# Mutating an antibody Fv against a Methanoculleus DUF2769 protein

The target, a DUF2769 domain-containing protein from Methanoculleus (possibly just one domain): MEKFEEIMRNMQRISPEEREKILEEEGRKCICGECPVYNACAKNAHEGFFCAWGKSFVCITSEEEEKCICPDCPVMADWGMKHIYHCTRGEERAQWFDQQIRK

The starting Fv: VH: EVQLVESGGGVVQPGGSLRLSCAASGFTFRDYPMHWVRQAPGKGLEWVSVIYRYANNTYYADSVKGRFSISRDDSKNSLYLQMNSLRTEDTALYYCAKEPEGEPYHPWRNGDAMDVWGQGTTVTVSS VL: QSVLTQPPSASGTPGQRVTISCSGSSSLIEDGYVNWYQQLPGTAPKLLIYSNDKRPSGVPDRFSGSKSGTSASLAISGLQSEDEADYYCAAEDDSFRVVFGGGTKLTVL

The two are predicted to dock like this:
């Protein structure tokens, strides 16, 4: 079982309050606001933590993709995430689901 | 204790170059964005540049863009400012500064607060 | 370039409350996060307030920050002679550059 899948299963077994605390601590480590593709639209909309909360609504599109820094993010390492470009392609969980359905 | 120590200042003629260094200690240097801020004699603070942790993401004040280059060497816990084509208006005390640790629920961009500053190194550009 | 405007000077007597204003655009202040710095004569700046209203450890609670619309304020209650300093507001513009206000020289009479 992949590390991310195991972590997601374990998260379902703890209280909503403990899940929120874990996400708060991981959100502290987020580097999305420091990515070269992060723009004023996203800043003013307070977008971030895309790997957990989902892709940018309208501020960051696939046409603005550059070399992704997600592989350098501590959150990806902590959770064993394998997908990148979370800001334009979706959070890790959604990309895992799409990958499994297309198998 | 967190410390930042600038060096490399001096006197140089217009058109000259200098390279400033900032030695960091007491924290995990690679985990923090770093800034240069300058202050001309008797004047206010003027932000110069920032370098973030990844992807060589840098920004510069308009007054120095194209002439100054910020860089970092995480293995040496050091921040640098390469200053080329110096002008008399670049005369100032140059500080390096560190951003604080992120907080829970903090916005992903938070105005780039700078919680620890060095004492500065003086650059004088005169003929 | 983006501008943060502060009064050039302010004054008060010991024990009074003084405020220092900082005005700018909506993206700098209303939608942004304002930081405040104290600079004592001959010293490096010290972070006094960050994220509009938060105090770093070691900053007395008589220093407070607030904002309303496109204006931010630093308030100093119980004014003391050691508060005589220059005070700067700062914020980030839409080009991800830091902007300092021009500074306010506070004199304690």
């Amino acid at each position: 079982m992949e590390k991310f899948e195991e972590i997601m299963r374990n998260m379902q077994r703890i209280s909503p309050e403990e899940r929120e605390k874990i996400l708060e601590e991981e959100g502290r480590k987020c580097i999305c606001g420091e990515c070269p593709v992060y723009n004023a639209c996203a800043k003013n909309a307070h977008e971030g933590f895309f790997c957990a909360w989902g892709k940018s609504f309208v501020c960051i599109t696939s046409e603005e993709e550059e070399k992704c820094i997600c592989p350098d993010c501590p959150v990806m390492a902590d959770w064993g995430m394998k997908h990148i470009y979370h800001c334009t392609r979706g959070e890790e969980r959604a990309q895992w689901f799409d990958q499994q359905i297309r198998k | 204790e967190v410390q930042l120590v600038e060096s490399g200042g001096g006197v140089v003629q217009p058109g000259g170059s200098l390279r400033l260094s900032c030695a960091a200690s007491g924290f995990t240097f690679r985990d923090y964005p770093m800034h240069w801020v300058r202050q001309a004699p008797g004047k206010g603070l003027e932000w110069v540049s920032v370098i973030y942790r990844y992807a060589n993401n840098t920004y510069y004040a308009d007054s120095v863009k194209g002439r100054f280059s910020i860089s970092r060497d995480d293995s040496k816990n050091s921040l640098y400012l390469q200053m080329n084509s110096l002008r008399t208006e670049d005369t100032a005390l140059y500080y390096c500064a560190k951003e604080p640790e992120g907080e829970p629920y903090h916005p992903w961009r938070n105005g780039d607060a700078m919680d620890v500053w060095g004492q500065g190194t003086t650059v004088t550009v005169s003929s | 370039q983006s501008v943060l405007t502060q009064p050039p000077s302010a004054s008060g007597t010991p024990g009074q409350r003084v405020t220092i204003s900082c005005s700018g655009s909506s993206s700098l202040i209303e939608d942004g996060y304002v930081n405040w710095y104290q600079q004592l004569p001959g010293t490096a700046p010290k972070l006094l307030i960050y994220s509009n209203d938060k105090r770093p450890s070691g900053v007395p609670d008589r220093f407070s920050g607030s904002k309303s619309g496109t204006s931010a304020s630093l308030a100093i209650s119980g004014l003391q002679s050691e508060d005589e300093a220059d005070y700067y507001c700062a914020a980030e513009d839409d080009s991800f550059r830091v902007v300092f206000g021009g500074g306010t020289k506070l004199t304690v009479l």

The site combines helical residues, including Glu24, Arg28, Ile31, Glu34 and Lys43, with loop residues such as Pro36, Tyr38, Phe49, Trp53 and Ile69. Antibody residues carry VH or VL and are numbered sequentially along each chain; unprefixed residues are the target's.

All structures and binding verdicts here come from computation, not experiment. Each step mutates the baseline, the best design so far, and is compared with it.

## Step 1: VH Y52L + P104M + Y105G

VH Tyr52 in CDR-H2 rests against Glu34. In CDR-H3, VH Pro104 touches Arg28 and VH Tyr105 hydrogen-bonds to Glu24.

Computed binding drops sharply, with no reliable pose. Trading proline and tyrosine for flexible residues may loosen CDR-H3.

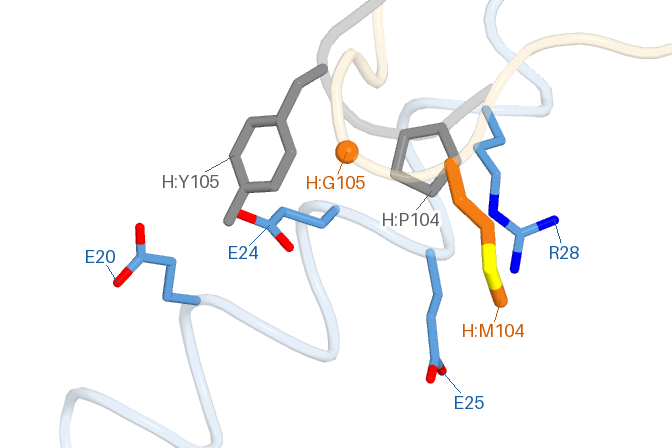
VH P104M + Y105G near Glu24 and Arg28, with old side chains gray, new ones orange and target residues blue. Here and below, any dashes link polar atoms that lie close in one sampled model; the description keeps to bonds found in a majority of the models.

## Step 2: VH Y54V + N57H

In CDR-H2, VH Tyr54 covers Ile31, Ile69 and Asp72, while VH Asn57 touches Pro36 and hydrogen-bonds to the Glu34 backbone.

The calculation disfavors the pair and cannot place the antibody confidently. Valine may be too short to span that patch.

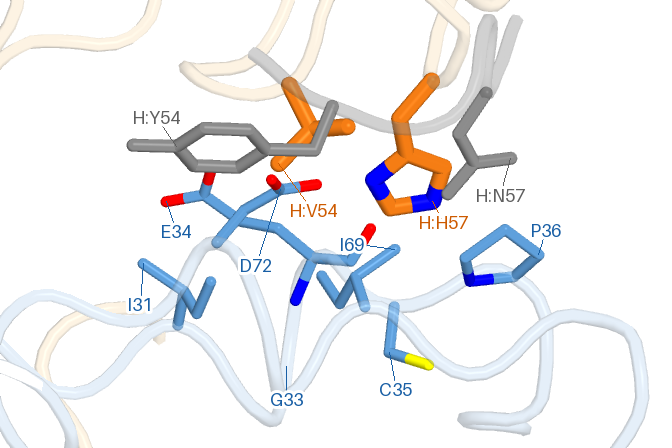
VH Y54V + N57H beside Ile31, Glu34, Pro36 and Ile69.

## Step 3: VL E92T + F96L

In CDR-L3, VL Glu92 grazes Lys43, and VL Phe96 lies against Tyr38, Asn39, Ala40 and Lys43.

The variant is predicted to bind far more weakly, and its pose is uncertain. Lost aromatic surface or lost charge near Lys43 could be responsible.

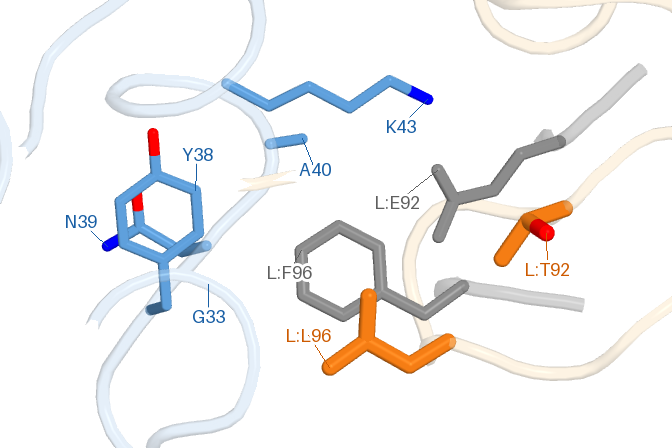
VL E92T + F96L with Tyr38, Asn39, Ala40 and Lys43.

## Step 4: VH G102F + VL F96R

VH Gly102 in CDR-H3 only brushes Arg28; VL Phe96 still sits against Tyr38 through Ala40 and Lys43.

Computed binding goes up, making this the baseline. VL Arg96 hydrogen-bonds to the backbones of Gly33, Glu34, Cys35 and Tyr38, plausibly because its guanidinium can serve several carbonyls at once. VH Phe102 leans on Arg28 and hydrogen-bonds to it through its own backbone. VH Arg53 also gains bonds to the Arg28 and Cys30 backbones. Either mutation could contribute.

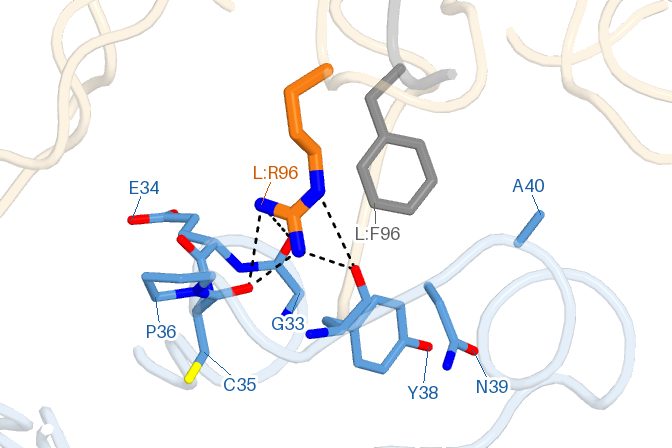
VL F96R beside Gly33, Glu34, Cys35 and Tyr38.

## Step 5: VL D31G + R96F

VL Asp31 in CDR-L1 hydrogen-bonds to Asn44, and VL Arg96 holds its backbone network.

The calculation strongly disfavors this and yields no trustworthy pose. Neither new side chain can hydrogen-bond, which probably costs both polar attachments.

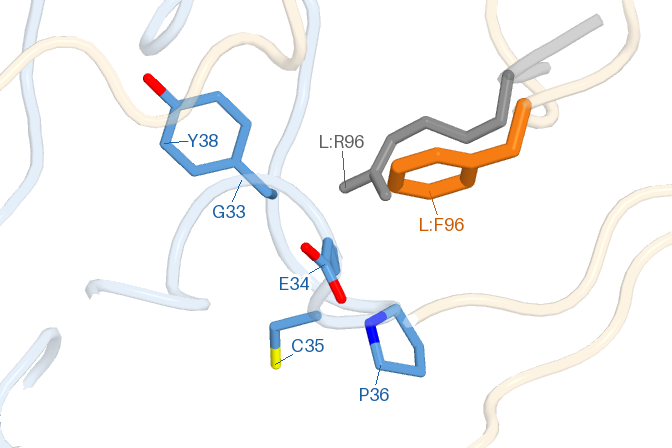
VL R96F near Gly33, Glu34, Cys35 and Tyr38.

## Step 6: VH A55L + Y59K

In CDR-H2, VH Ala55 now touches Ile69 and Asp72, while VH Tyr59 skims Glu34 and Pro36.

Computed binding falls steeply, leaving the placement unresolved. Leucine offers Asp72 no polar partner, but the contacts cannot assign the blame.

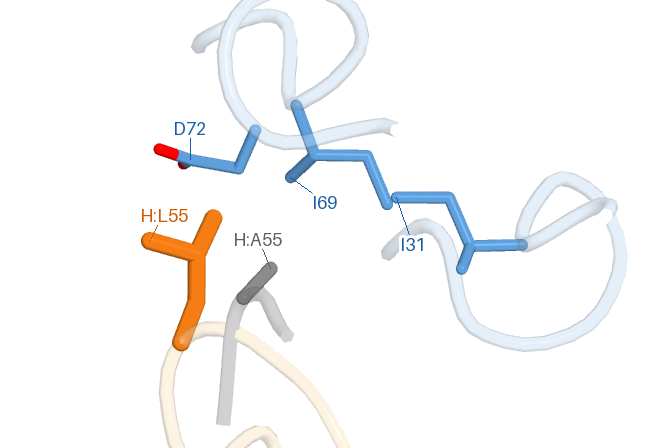
VH A55L next to Ile31, Ile69 and Asp72.

## Step 7: VH Y52D + R53H + VL D31W

VH Tyr52 touches Glu34. VH Arg53, also in CDR-H2, salt-bridges Glu34 and bonds to the Arg28 and Cys30 backbones. VL Asp31 bonds to Asn44.

Much weaker binding is predicted, without a dependable pose. Histidine likely cannot match arginine's reach or charge, and aspartate may repel Glu34.

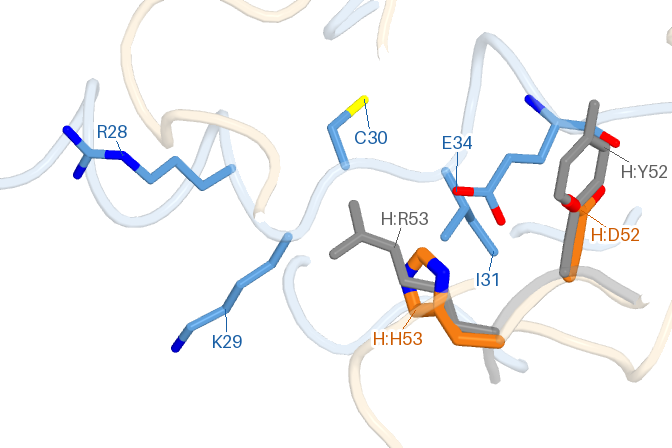
VH Y52D + R53H laid onto the baseline pose near Arg28, Cys30 and Glu34.

## Step 8: VH Y52L + E103D

VH Tyr52 lies on Glu34, and VH Glu103 in CDR-H3 hardly reaches Arg28.

Computed binding is essentially unchanged, so the baseline stays. VH Leu52 still meets Glu34, while VH Asp103 makes no stable contact. The ring at VH position 52 seems dispensable, pointing suspicion for step 1 toward CDR-H3.

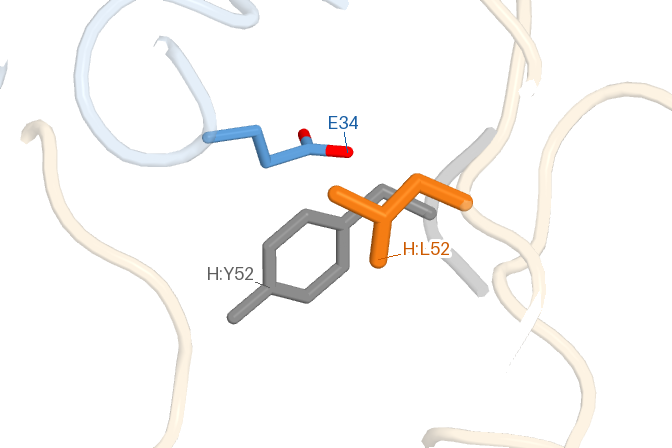
VH Y52L beside Glu34.

## Step 9: VH Y54Q + N57G

VH Tyr54 now rests on Ile31 and Pro74; VH Asn57 bonds to the Glu34 backbone.

This pair is heavily disfavored by the calculation, and no convincing complex emerges. Glutamine and glycine probably offer too little nonpolar surface here.

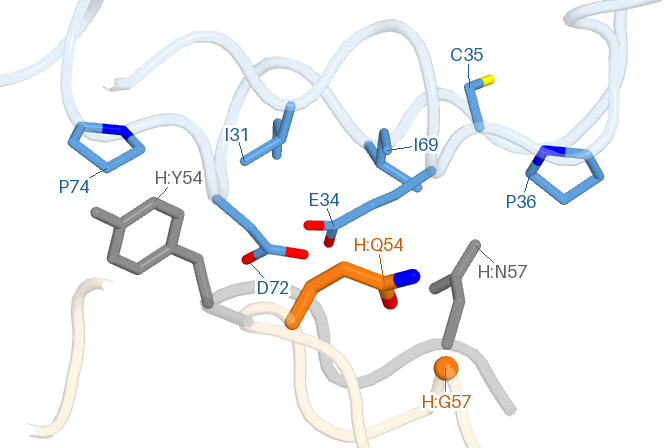
VH Y54Q + N57G with Ile31, Glu34, Pro36 and Pro74.

## Step 10: VH N57D + VL D94N + R96L

VH Asn57 and VL Arg96 both bond to target backbone around Glu34. VL Asp94 in CDR-L3 grazes Ala40.

Computed binding goes far down, with the pose undetermined. Leucine cannot replace arginine's hydrogen bonds, and a new acid near Glu34 may compound that.

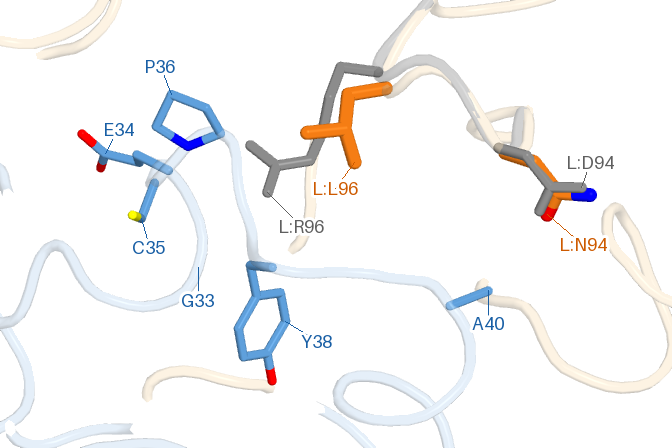
VL D94N + R96L laid onto the baseline pose near Gly33, Glu34, Tyr38 and Ala40.

## Step 11: VH R53M + VL Y33D

VH Arg53 links Glu34 with the Arg28 and Cys30 backbones, while VL Tyr33 in CDR-L1 leans on Lys43.

The variant is predicted to bind much more weakly and has no credible pose. Methionine is long but uncharged, so the lost arginine network is a likely cause.

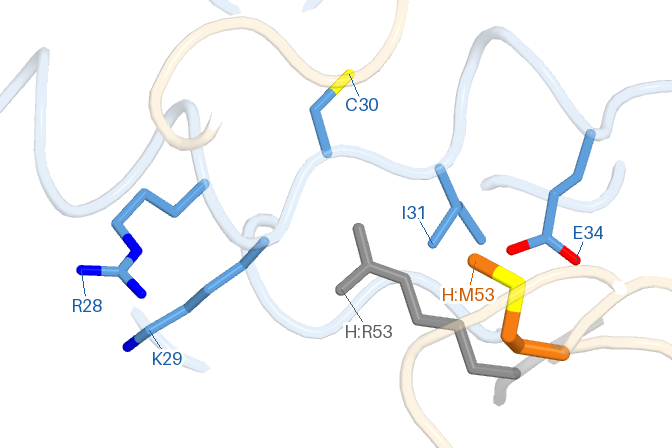
VH R53M among Arg28, Lys29, Cys30 and Glu34.

## Step 12: VH Y52R + Y54F

VH Tyr52 contacts Glu34, and VH Tyr54 covers Ile31 and Pro74.

The calculation disfavors these by a wide margin and settles on no pose. Contacts do not explain it: arginine should complement Glu34, and phenylalanine keeps the ring. Crowding or the missing hydroxyl might matter.

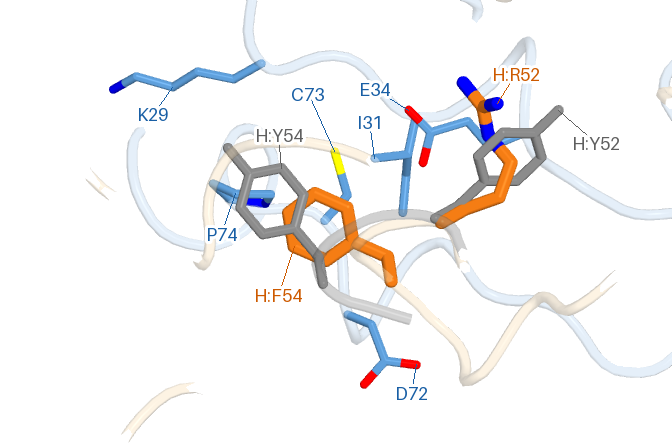
VH Y52R + Y54F laid onto the baseline pose near Ile31, Glu34 and Pro74.

## Step 13: VL G32I + Y33G

In CDR-L1, VL Gly32 brushes Lys43 and VL Tyr33 packs against it.

Computed binding holds about level, and the baseline is kept. VL Ile32 skims Ala40 and Lys43; VL Gly33 has no lasting contact. This tyrosine looks peripheral, which makes VH R53M the stronger suspect in step 11.

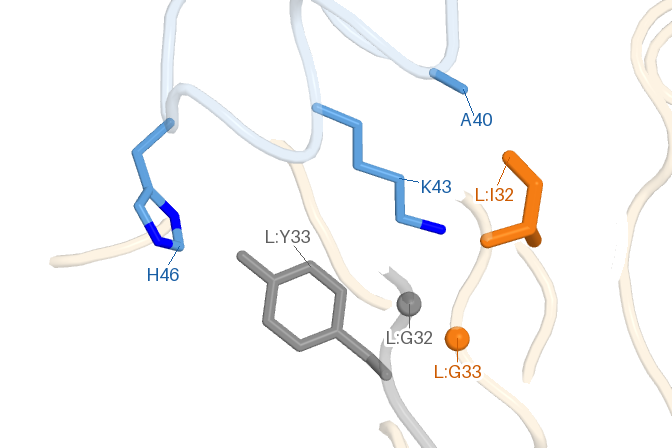
VL G32I + Y33G near Ala40, Lys43 and His46.

## Step 14: VH Y52D + VL R96H

VH Tyr52 and VL Arg96 both touch Glu34, the arginine also bonding to the surrounding backbone.

Computed binding goes down. VH Asp52 puts negative charge beside Glu34, and VL His96 only grazes Gly33, Glu34 and Cys35. Repulsion and lost hydrogen bonds probably outweigh the bonds VH Tyr105 gains to the Glu24 and Gly27 backbones.

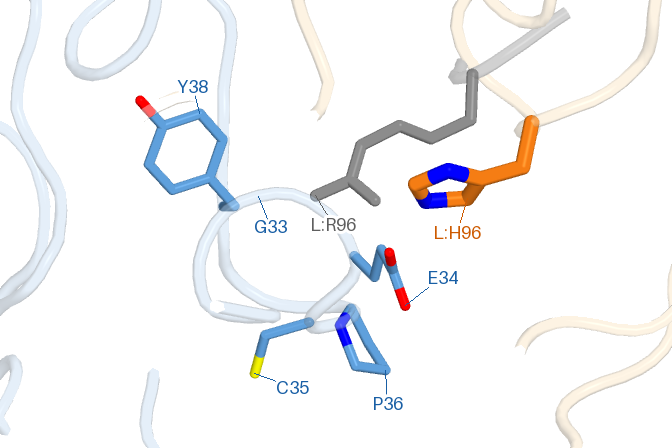
VL R96H beside Gly33, Glu34, Cys35 and Tyr38.

## Step 15: VH A55Y + W108M

VH Ala55 touches Ile69 and Asp72. VH Trp108 in CDR-H3 nestles among Cys30, Glu47, Gly48, Phe49 and Trp53.

Far weaker binding is predicted, and the docking is unreliable. Methionine may underfill the space the indole occupies, though the added tyrosine could also clash.

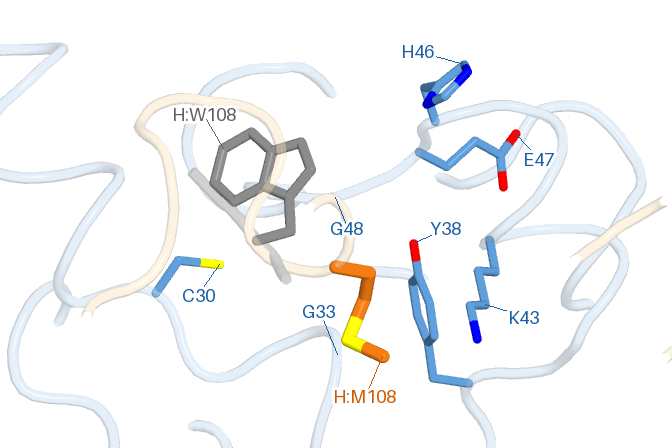
VH W108M with Cys30, Tyr38, Glu47 and Gly48.

## Step 16: VH A55H + N57M

VH Ala55 sits against Ile69 and Asp72, and VH Asn57 bonds to the Glu34 backbone.

The pair is favored by the calculation and becomes the baseline. VH His55 contacts Ile31, Ile69 and Asp72 and hydrogen-bonds to Glu34. VH Met57 gives up the backbone bond but covers Pro36 and Ile69. A compact polar ring beside a nonpolar chain seems to suit this mixed surface.

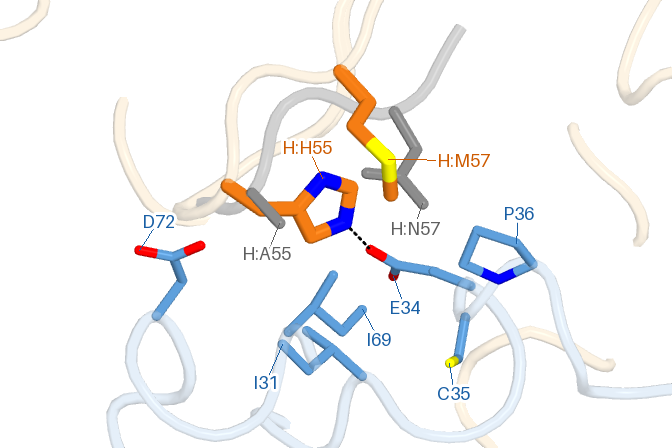
VH A55H + N57M near Ile31, Glu34, Pro36 and Ile69.

## Step 17: VH Y52K + M57Y + F102G

VH Tyr52 touches Glu34, VH Met57 covers Pro36 and Ile69, and VH Phe102 engages Arg28.

The result is predicted to bind more tightly, so all three mutations are kept. VH Tyr57 meets Pro36 and Ile69, perhaps gaining from ring-on-proline stacking. VH Lys52 only grazes Glu34, though its charge may help. VH Gly102 barely reaches Arg28, suggesting the phenylalanine from step 4 is not essential.

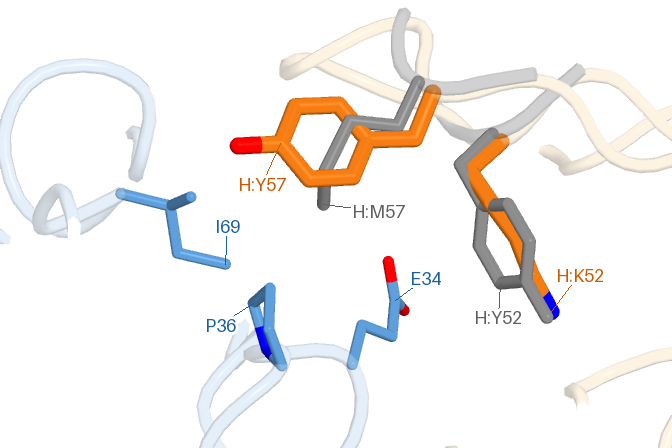
VH Y52K + M57Y beside Glu34, Pro36 and Ile69.

## The overall best design

Step 17 gives the best design: VH: EVQLVESGGGVVQPGGSLRLSCAASGFTFRDYPMHWVRQAPGKGLEWVSVIKRYHNYTYYADSVKGRFSISRDDSKNSLYLQMNSLRTEDTALYYCAKEPEGEPYHPWRNGDAMDVWGQGTTVTVSS VL: QSVLTQPPSASGTPGQRVTISCSGSSSLIEDGYVNWYQQLPGTAPKLLIYSNDKRPSGVPDRFSGSKSGTSASLAISGLQSEDEADYYCAAEDDSRRVVFGGGTKLTVL

It carries VH Y52K + A55H + N57Y and VL F96R, has a confidently modelled interface, and is predicted to bind far more tightly than the start.

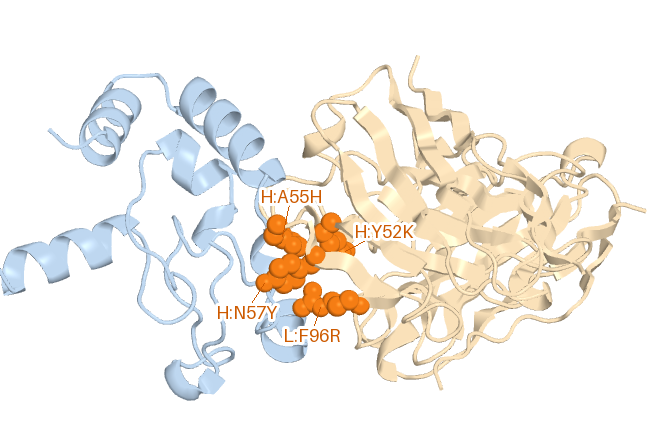
The whole final complex, target pale blue and binder pale orange, with side chains differing from the start as orange spheres.

## What this target wants

The predictions favor hydrogen-bond donors and positive charge around Glu34. VH Arg53 and VL Arg96 reach exposed backbone between Arg28 and Tyr38, and VH His55 bonds to Glu34 itself.

They also favor aromatic cover nearby: VH Tyr54 on Ile31 and Pro74, and VH Tyr57 on Pro36 and Ile69. In CDR-H3, VH Tyr105 lies along Leu23, Glu24 and Gly27 and reaches Phe49 and Trp53, while VH Trp108 sits against Cys30, Tyr38 and Gly48. VH positions 102 and 103 and VL positions 32 and 33 appear more forgiving.

The calculations argue against acids near Glu34, replacing either of those arginines, or shrinking the key aromatics. Added charge or bulk is no guarantee, since variants with arginine at VH position 52, or leucine or tyrosine at VH position 55, are strongly disfavored. Every step combines mutations, so each single-position preference remains an inference.